Side-chain replacements in a nanobody against a FeoC-domain protein

The target was a bacterial HTH-type transcriptional regulator FeoC domain-containing protein: MILSELRDYLKQQHRLSLLDMANHFDTNADALRGMLSKWVSKGKVKRIDMGASCGTSCCKCDPAMTEIYEWLDNT

The starting design was a nanobody (VHH), numbered here sequentially along its chain: QVQLQESGGGSVQAGGSLRLSCVASGSISSIDGRDWYRQAPGKQRELVAGISSGGRTFYGDFVKGRFTISRDNAKNTVYLQMDSLKPEDTAVYYCAALVRVGPGPYSLYWGHGTQVTVSS

A model of the two together, with the target as the first chain:
Amino acid sequence: MILSELRDYLKQQHRLSLLDMANHFDTNADALRGMLSKWVSKGKVKRIDMGASCGTSCCKCDPAMTEIYEWLDNT
Amino acid sequence: QVQLQESGGGSVQAGGSLRLSCVASGSISSIDGRDWYRQAPGKQRELVAGISSGGRTFYGDFVKGRFTISRDNAKNTVYLQMDSLKPEDTAVYYCAALVRVGPGPYSLYWGHGTQVTVSS
């Protein structure tokens, strides 16, 4: 999996769950989390926690579905 | 301790329009963004639209220019204008607030949801 492909996909979609990205690239969620965390620390991406509402409203809520990442253009 | 209240849902015929409203109260100074999500029975909750604190808007792919998010900061309210509605837009629509408490990740705080039903 190529880092530029992850960036471009997240930029295009603007906001994706970790599960969405893991399924799209057929890649381990932990590996993706590692790459995304670097962009979060640099202020390029927000990490968003969907919280207990997702866990209570979804019968098959994968933990990776509750981690959401948003691409930041100029902030 | 953010509270969100949606309104404006209801039933419309295909091709019709609805405007949803979401009023925020409580600890609103911690809100970094406001979003609309929707969830149809048996499906995962999906992003419809969002507006950042800086005013940048973004939309889910399925919107295709049919919906418009806007805000009134004086009233702590965001709106979702939904035009050209299709039966597949039928879902419970949730307002969400993006909140950051401390150095950790952002959290989404959710409203109660408002039902939108589009009949053919």
């Amino acid at each position: 999996m190529i880092l530029s492909e992850l960036r471009d996909y997240l930029k295009q979609q603007h906001r994706l769950s970790l599960l969405d990205m893991a399924n799209h690239f057929d890649t381990n969620a932990d590996a993706l989390r590692g790459m995304l965390s670097k962009w979060v620390s640099k202020g390029k991406v927000k990490r968003i926690d969907m919280g207990a509402s997702c866990g209570t409203s979804c019968c098959k809520c994968d933990p990776a579905m509750t981690e959401i990442y948003e691409w930041l253009d100029n902030t | 301790q953010v509270q969100l209240q949606e309104s404006g849902g209801g039933s419309v015929q295909a091709g019709g329009s609805l405007r949803l409203s979401c009023v925020a109260s409580g600890s609103i100074s911690s809100i970094d963004g406001r979003d609309w999500y929707r969830q149809a029975p048996g499906k995962q909750r999906e992003l419809v639209a969002g507006i950042s604190s800086g005013g940048r808007t973004f939309y889910g792919d399925f919107v295709k220019g049919r919906f418009t998010i806007s805000r009134d900061n004086a009233k702590n309210t965001v709106y979702l204008q939904m035009d050209s509605l299709k039966p597949e837009d039928t879902a419970v629509y949730y307002c969400a607030a993006l909140v950051r408490v401390g150095p950790g990740p952002y959290s989404l705080y959710w409203g109660h949801g408002t039902q939108v039903t589009v009949s053919s």

The site centered on a target strand running through K46, R47, I48 and D49, with H14 and R15 nearby. The binder's CDR3 lay along this strand, pairing backbones through Y106 and L108, while its framework W110 met target M50 and S53. Binder D32, D35 and R56 formed salt bridges with target K46, R15 and D73, respectively. All structures and binding changes described here were computed, not measured in the lab. Each replacement was made on the best design so far, called the parent.

The first design carried S52T in CDR2, and its predicted affinity improved over the parent. The serine had made no steady contact, whereas the threonine just grazed target H14 and E70. Its extra methyl group may have filled a little space at the edge of the site, though such light contact is a thin explanation. This design became the parent.

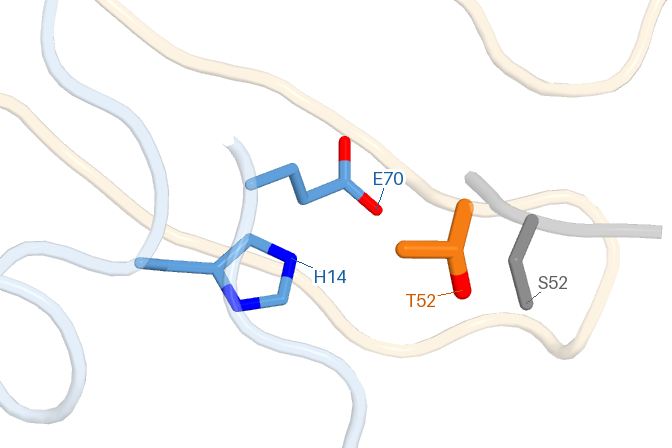
S52T near target H14 and E70, with the old side chain in gray, the new one in orange and target residues in blue. Here and below, any dashes link polar atoms that lie close in one sampled model; some don't hold up in repeat predictions, and the text doesn't count them.

The G54Q change, also in CDR2, was predicted to be neutral for binding. Neither glycine nor glutamine engaged the target consistently. A hydrogen bond appeared elsewhere, between binder Y37 and target R15, but brought no overall gain, and the parent was kept.

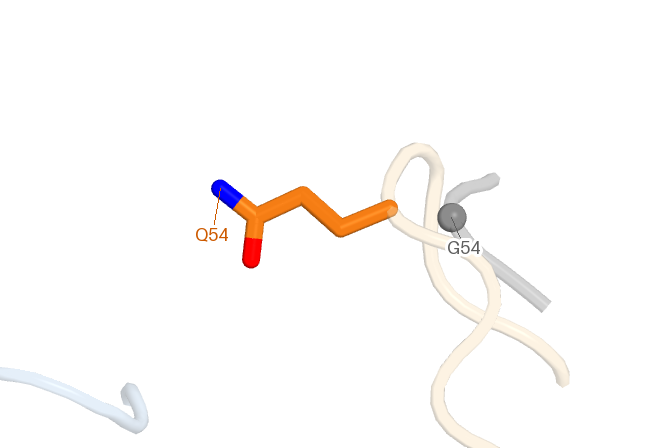
G54Q, with no target residue close enough to be drawn.

Taken on its own, F58W appeared to disfavor binding in the model. The parent's phenylalanine, in CDR2, rested against target H14 and R15, where a flat ring can lie along a histidine or an arginine side chain. With tryptophan the binder could not be placed reliably. The larger ring system may have been too bulky, and the phenylalanine stayed.

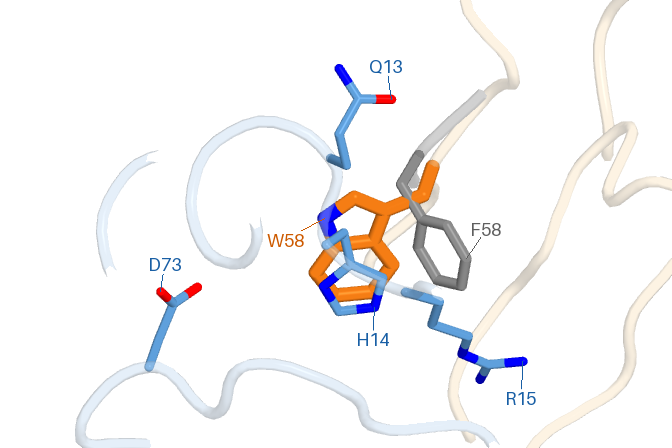
F58W with target Q13, H14, R15 and D73.

As a variant of the parent, L108V in CDR3 was predicted to be a far weaker binder. The leucine lay against target I48 and M50 while its backbone hydrogen-bonded to D49, and the valine design had no dependable binding mode. Valine suits a strand well but is shorter, so it may have failed to reach across those hydrophobic side chains.

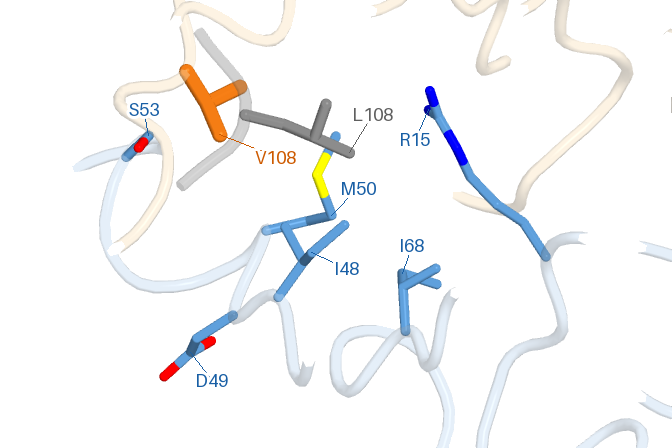
L108V with target R15, I48, D49, M50, S53 and I68.

With F58N, computed affinity fell far below the parent's, and the complex was too uncertain to interpret. Asparagine is small and polar, and presumably could not replace the broad face that phenylalanine presented to target H14 and R15.

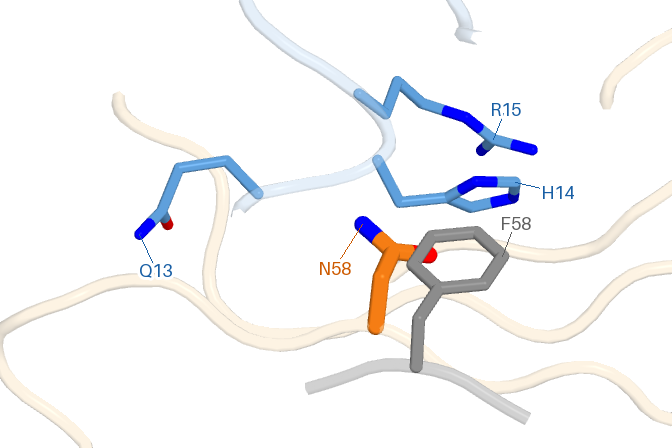
F58N with target Q13, H14 and R15.

The L108A change was predicted to hurt binding severely, leaving no trustworthy arrangement of the two chains. Alanine retains the backbone groups that paired with target D49 but loses most of the side chain that covered I48 and M50. This suggested that backbone pairing needed hydrophobic support here.

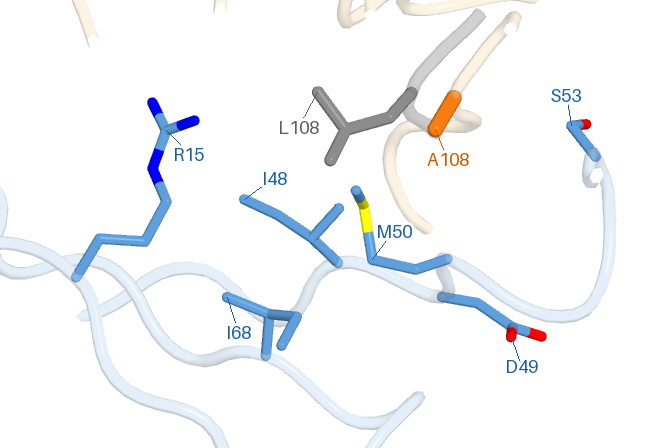
L108A with target R15, I48, D49, M50, S53 and I68.

F58H appeared to disfavor binding strongly in the calculation, which again did not settle on a convincing complex. Histidine keeps a flat ring, but one smaller and more polar than phenylalanine's. Together with tryptophan and asparagine, it implied that the surface at target H14 and R15 preferred a nonpolar ring of a particular size.

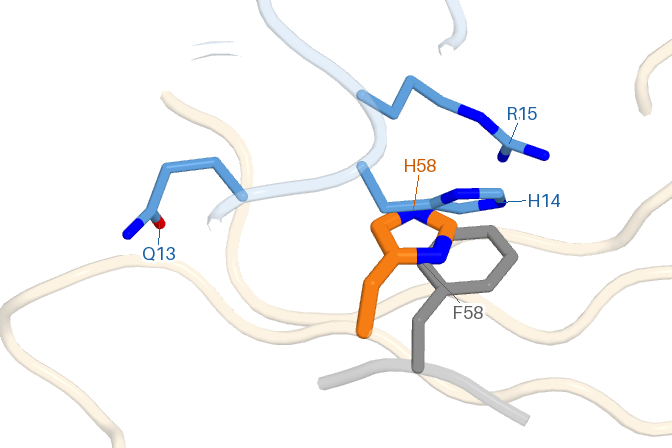
F58H with target Q13, H14 and R15.

The L108W design was modelled as a much weaker binder than the parent, with its position on the target unresolved. Tryptophan offered ample hydrophobic surface but may have crowded target I48 and M50 or displaced the backbone from D49. Since smaller residues had also lost ground, leucine's shape seemed to matter, and it was retained.

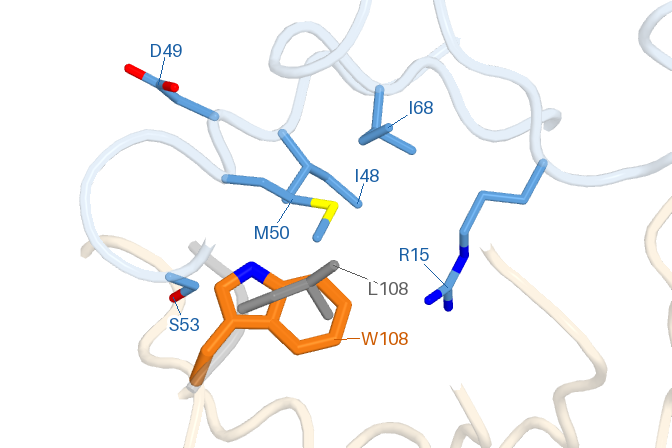
L108W with target R15, I48, D49, M50, S53 and I68.

For Y106W in CDR3, predicted affinity was on par with the parent. Like the tyrosine, tryptophan lay over target K46 and I48. It kept the backbone hydrogen bond to D49 but lost that to R47. Nearby, binder P105 lost its contact with target R47, while binder S107 settled against D49. The larger aromatic seemed to be accommodated through an even exchange of contacts, and the parent was unchanged.

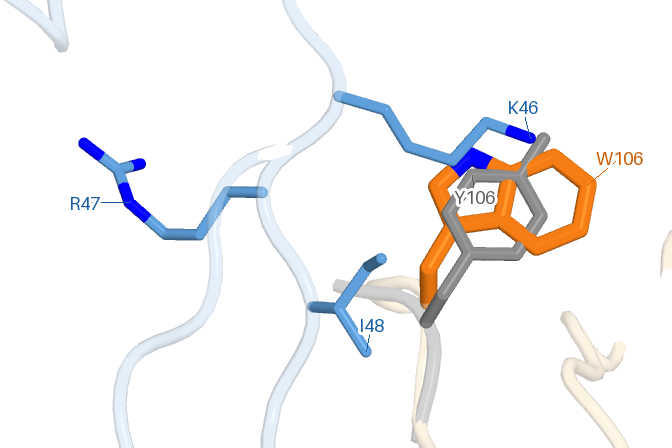
Y106W with target K46, R47 and I48.

The L98F change in CDR3 was predicted to hurt binding badly. The leucine had touched target I48, in a spot bordered by the charged R15, K46 and E70. The phenylalanine design could not be positioned with any assurance, perhaps because a rigid, bulky ring fitted poorly among those side chains. It was not kept.

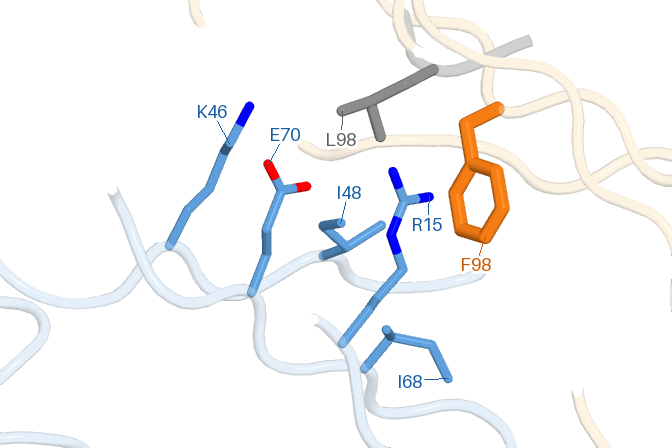
L98F with target R15, K46, I48, I68 and E70.

On its own, S107D in CDR3 appeared to weaken computed binding. The serine had only brushed target I48 and D49, and the aspartate design gave no reliable complex. A carboxylate held close to the paired backbones might have been repelled by target D49, although that could only be inferred. The serine remained.

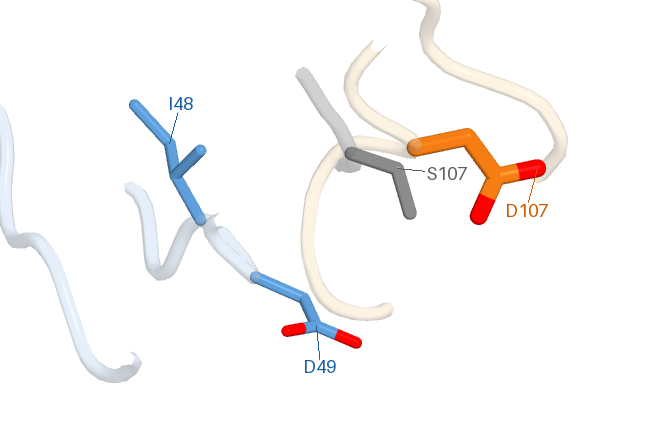
S107D laid onto the earlier design's pose, with target I48 and D49.

As a variant of the parent, L98D was predicted to be a stronger binder. The aspartate gave up leucine's contact with target I48, but lay against K46 and formed salt bridges with both R15 and K46. These basic neighbors apparently outweighed the like charge of target E70 close by. Elsewhere, binder Y37 gained a hydrogen bond to target R15, and binder Q39 met target G55 and hydrogen-bonded to its backbone. A position that had held a hydrophobic residue thus seemed better served by a compact acid. This design became the parent, carrying S52T and L98D.

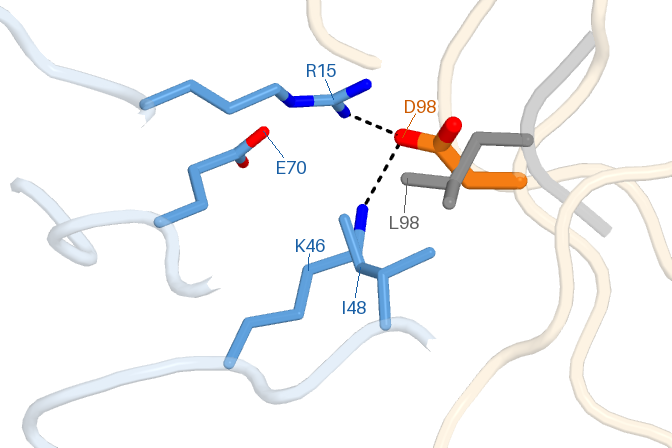
L98D with target R15, K46, I48 and E70.

With P105N in CDR3, modelled affinity rose above the parent's. The proline had simply leaned on target R47, whereas the asparagine hydrogen-bonded to it, and the neighboring binder G104 gained a backbone hydrogen bond to R47 as well. Removing the proline ring plausibly freed the loop to extend its pairing with the target strand. The contacts between binder Q39 and target G55 disappeared, so the gain did not depend on them. P105N joined the two earlier replacements in the new parent.

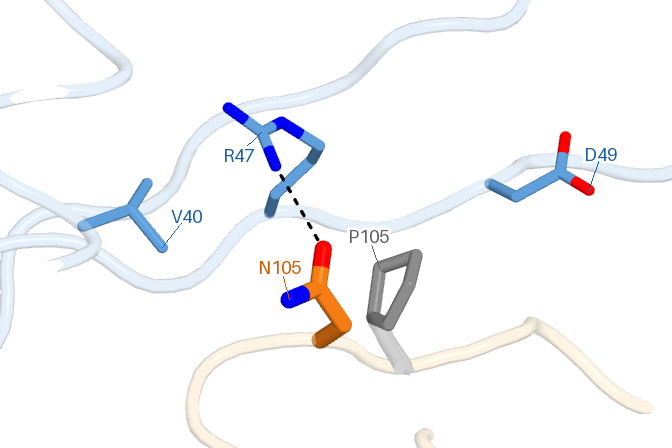
P105N with target V40, R47 and D49.

The G54Q change, made on this parent, was again neutral for predicted binding. Position 54 had no lasting contact with the target as either residue, so the glutamine amide apparently had no partner within reach. The glycine was kept.

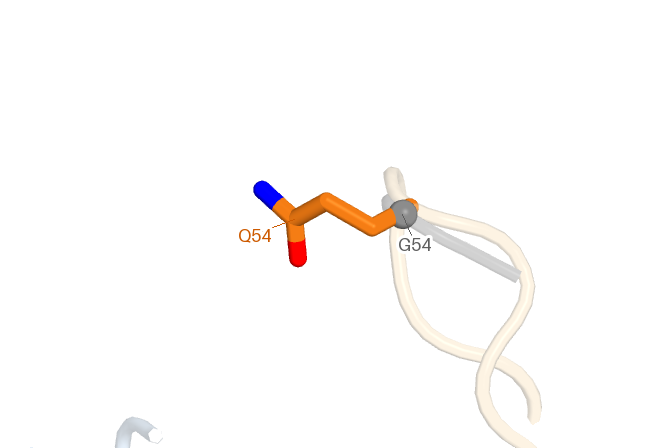
G54Q on the updated parent, with no target residue near enough to show.

S107E appeared to be binding-neutral in the model and was not carried forward. It exchanged the serine's slight contact with target D49 for a negative charge close to that residue. Glutamate's longer side chain may have let it ease a repulsion that aspartate could not. The two acids were tried on different parents, however, so length was not necessarily the difference.

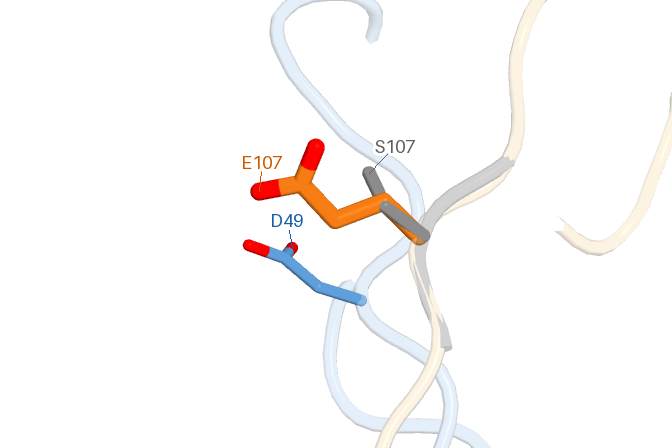
S107E with target D49.

The R56V design, altered in CDR2, was predicted to bind about as well as the parent. The arginine had contacted target H14 and D73 and formed a salt bridge with D73, while the valine made no regular contact at all. That ion pair, near the end of the target chain, may have been too exposed or mobile to contribute much. With nothing gained, the arginine stayed.

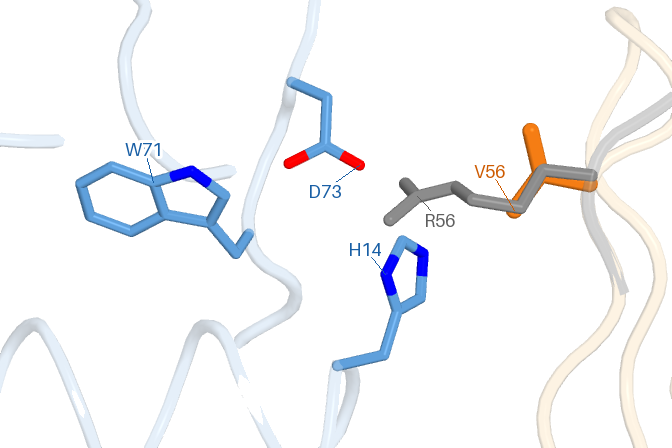
R56V with target H14, W71 and D73.

With Y106L, computed affinity declined relative to the parent. Leucine preserved the contacts with target K46 and I48 and the backbone hydrogen bonds to R47 and D49. However, binder D98 lost its salt bridge with target K46, and a new hydrogen bond from binder R56 to the backbone of target K11 did not compensate. Since tryptophan had been tolerated, a broad aromatic face may have covered this surface better and helped hold the lysine in place. The tyrosine was retained.

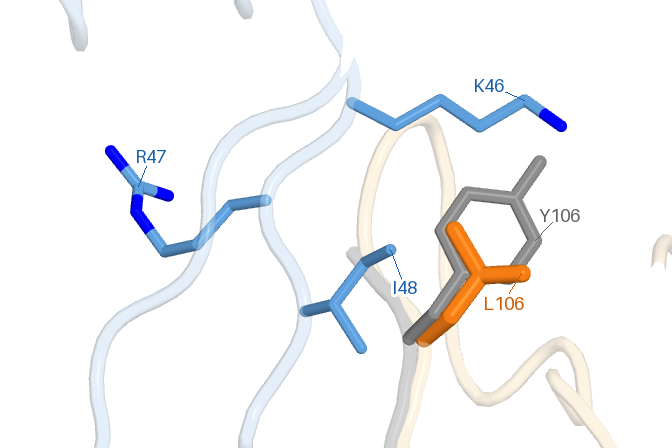
Y106L with target K46, R47 and I48.

The V99M change in CDR3 was predicted to leave binding essentially unchanged. Although next to binder D98 in sequence, neither valine nor methionine made a steady target contact, so the added length apparently found no use. The parent was kept.

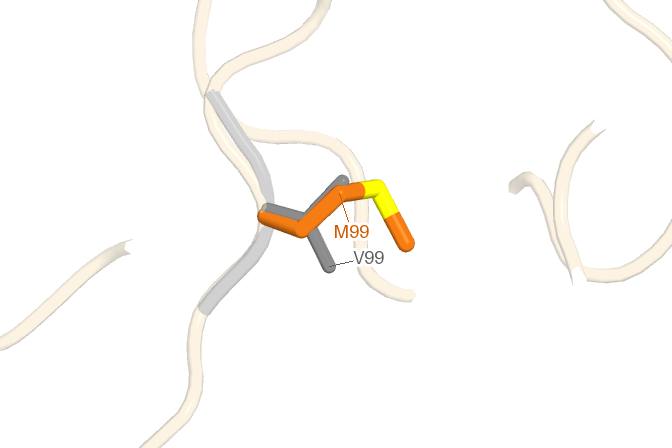
V99M, with no target residue close enough to be drawn.

D98F appeared to disfavor binding strongly in the prediction, and no credible complex emerged. It removed the carboxylate that had bridged target R15 and K46, along with the nearby like charge to E70. Phenylalanine had now fared badly in place of both leucine and aspartate, suggesting that its bulk was a problem beyond the loss of charge. The aspartate stayed.

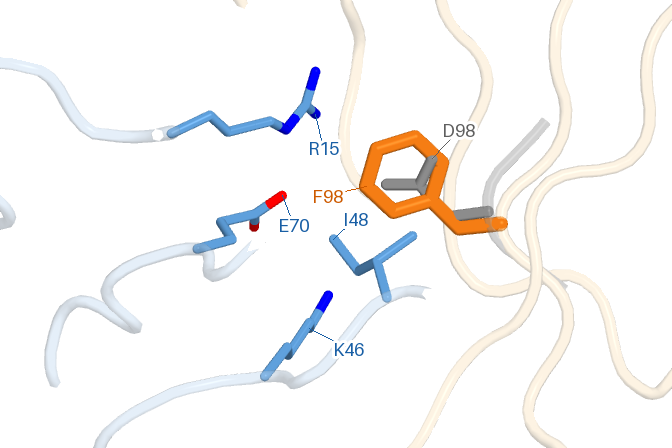
D98F with target R15, K46, I48 and E70.

The best design overall carried S52T, L98D and P105N. It was predicted to bind far better than the starting nanobody, although the modelled interface was only moderately confident.

Its sequence was: QVQLQESGGGSVQAGGSLRLSCVASGSISSIDGRDWYRQAPGKQRELVAGITSGGRTFYGDFVKGRFTISRDNAKNTVYLQMDSLKPEDTAVYYCAADVRVGPGNYSLYWGHGTQVTVSS

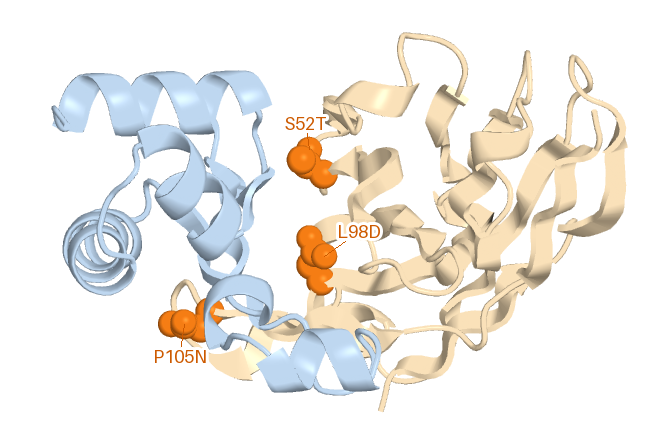
The final complex, with the target in pale blue, the binder in pale orange and the side chains that differ from the start as orange spheres.

For this target, the predictions favored a CDR3 paired with the backbone of R47 and D49 and supported by well-fitted side chains. On the binder, that meant leucine at 108 against target I48 and M50, an aromatic at 106 over target K46 and I48, and asparagine rather than proline at 105 beside target R47. They also favored aspartate at binder 98, between target R15 and K46, phenylalanine at 58 against target H14 and R15, and threonine over serine at 52. Binder D32, D35 and W110 kept their contacts in the final design but were never varied, so their importance was untested.

The predictions argued against shrinking or enlarging binder L108, exchanging F58 for a bulkier or more polar residue, and placing phenylalanine at 98, leucine at 106 or aspartate at 107. The replacements tried at 54, 56 and 99 made little difference, even where one removed a salt bridge. The added charge that helped was placed among the target's basic residues, within the closely fitted part of the interface.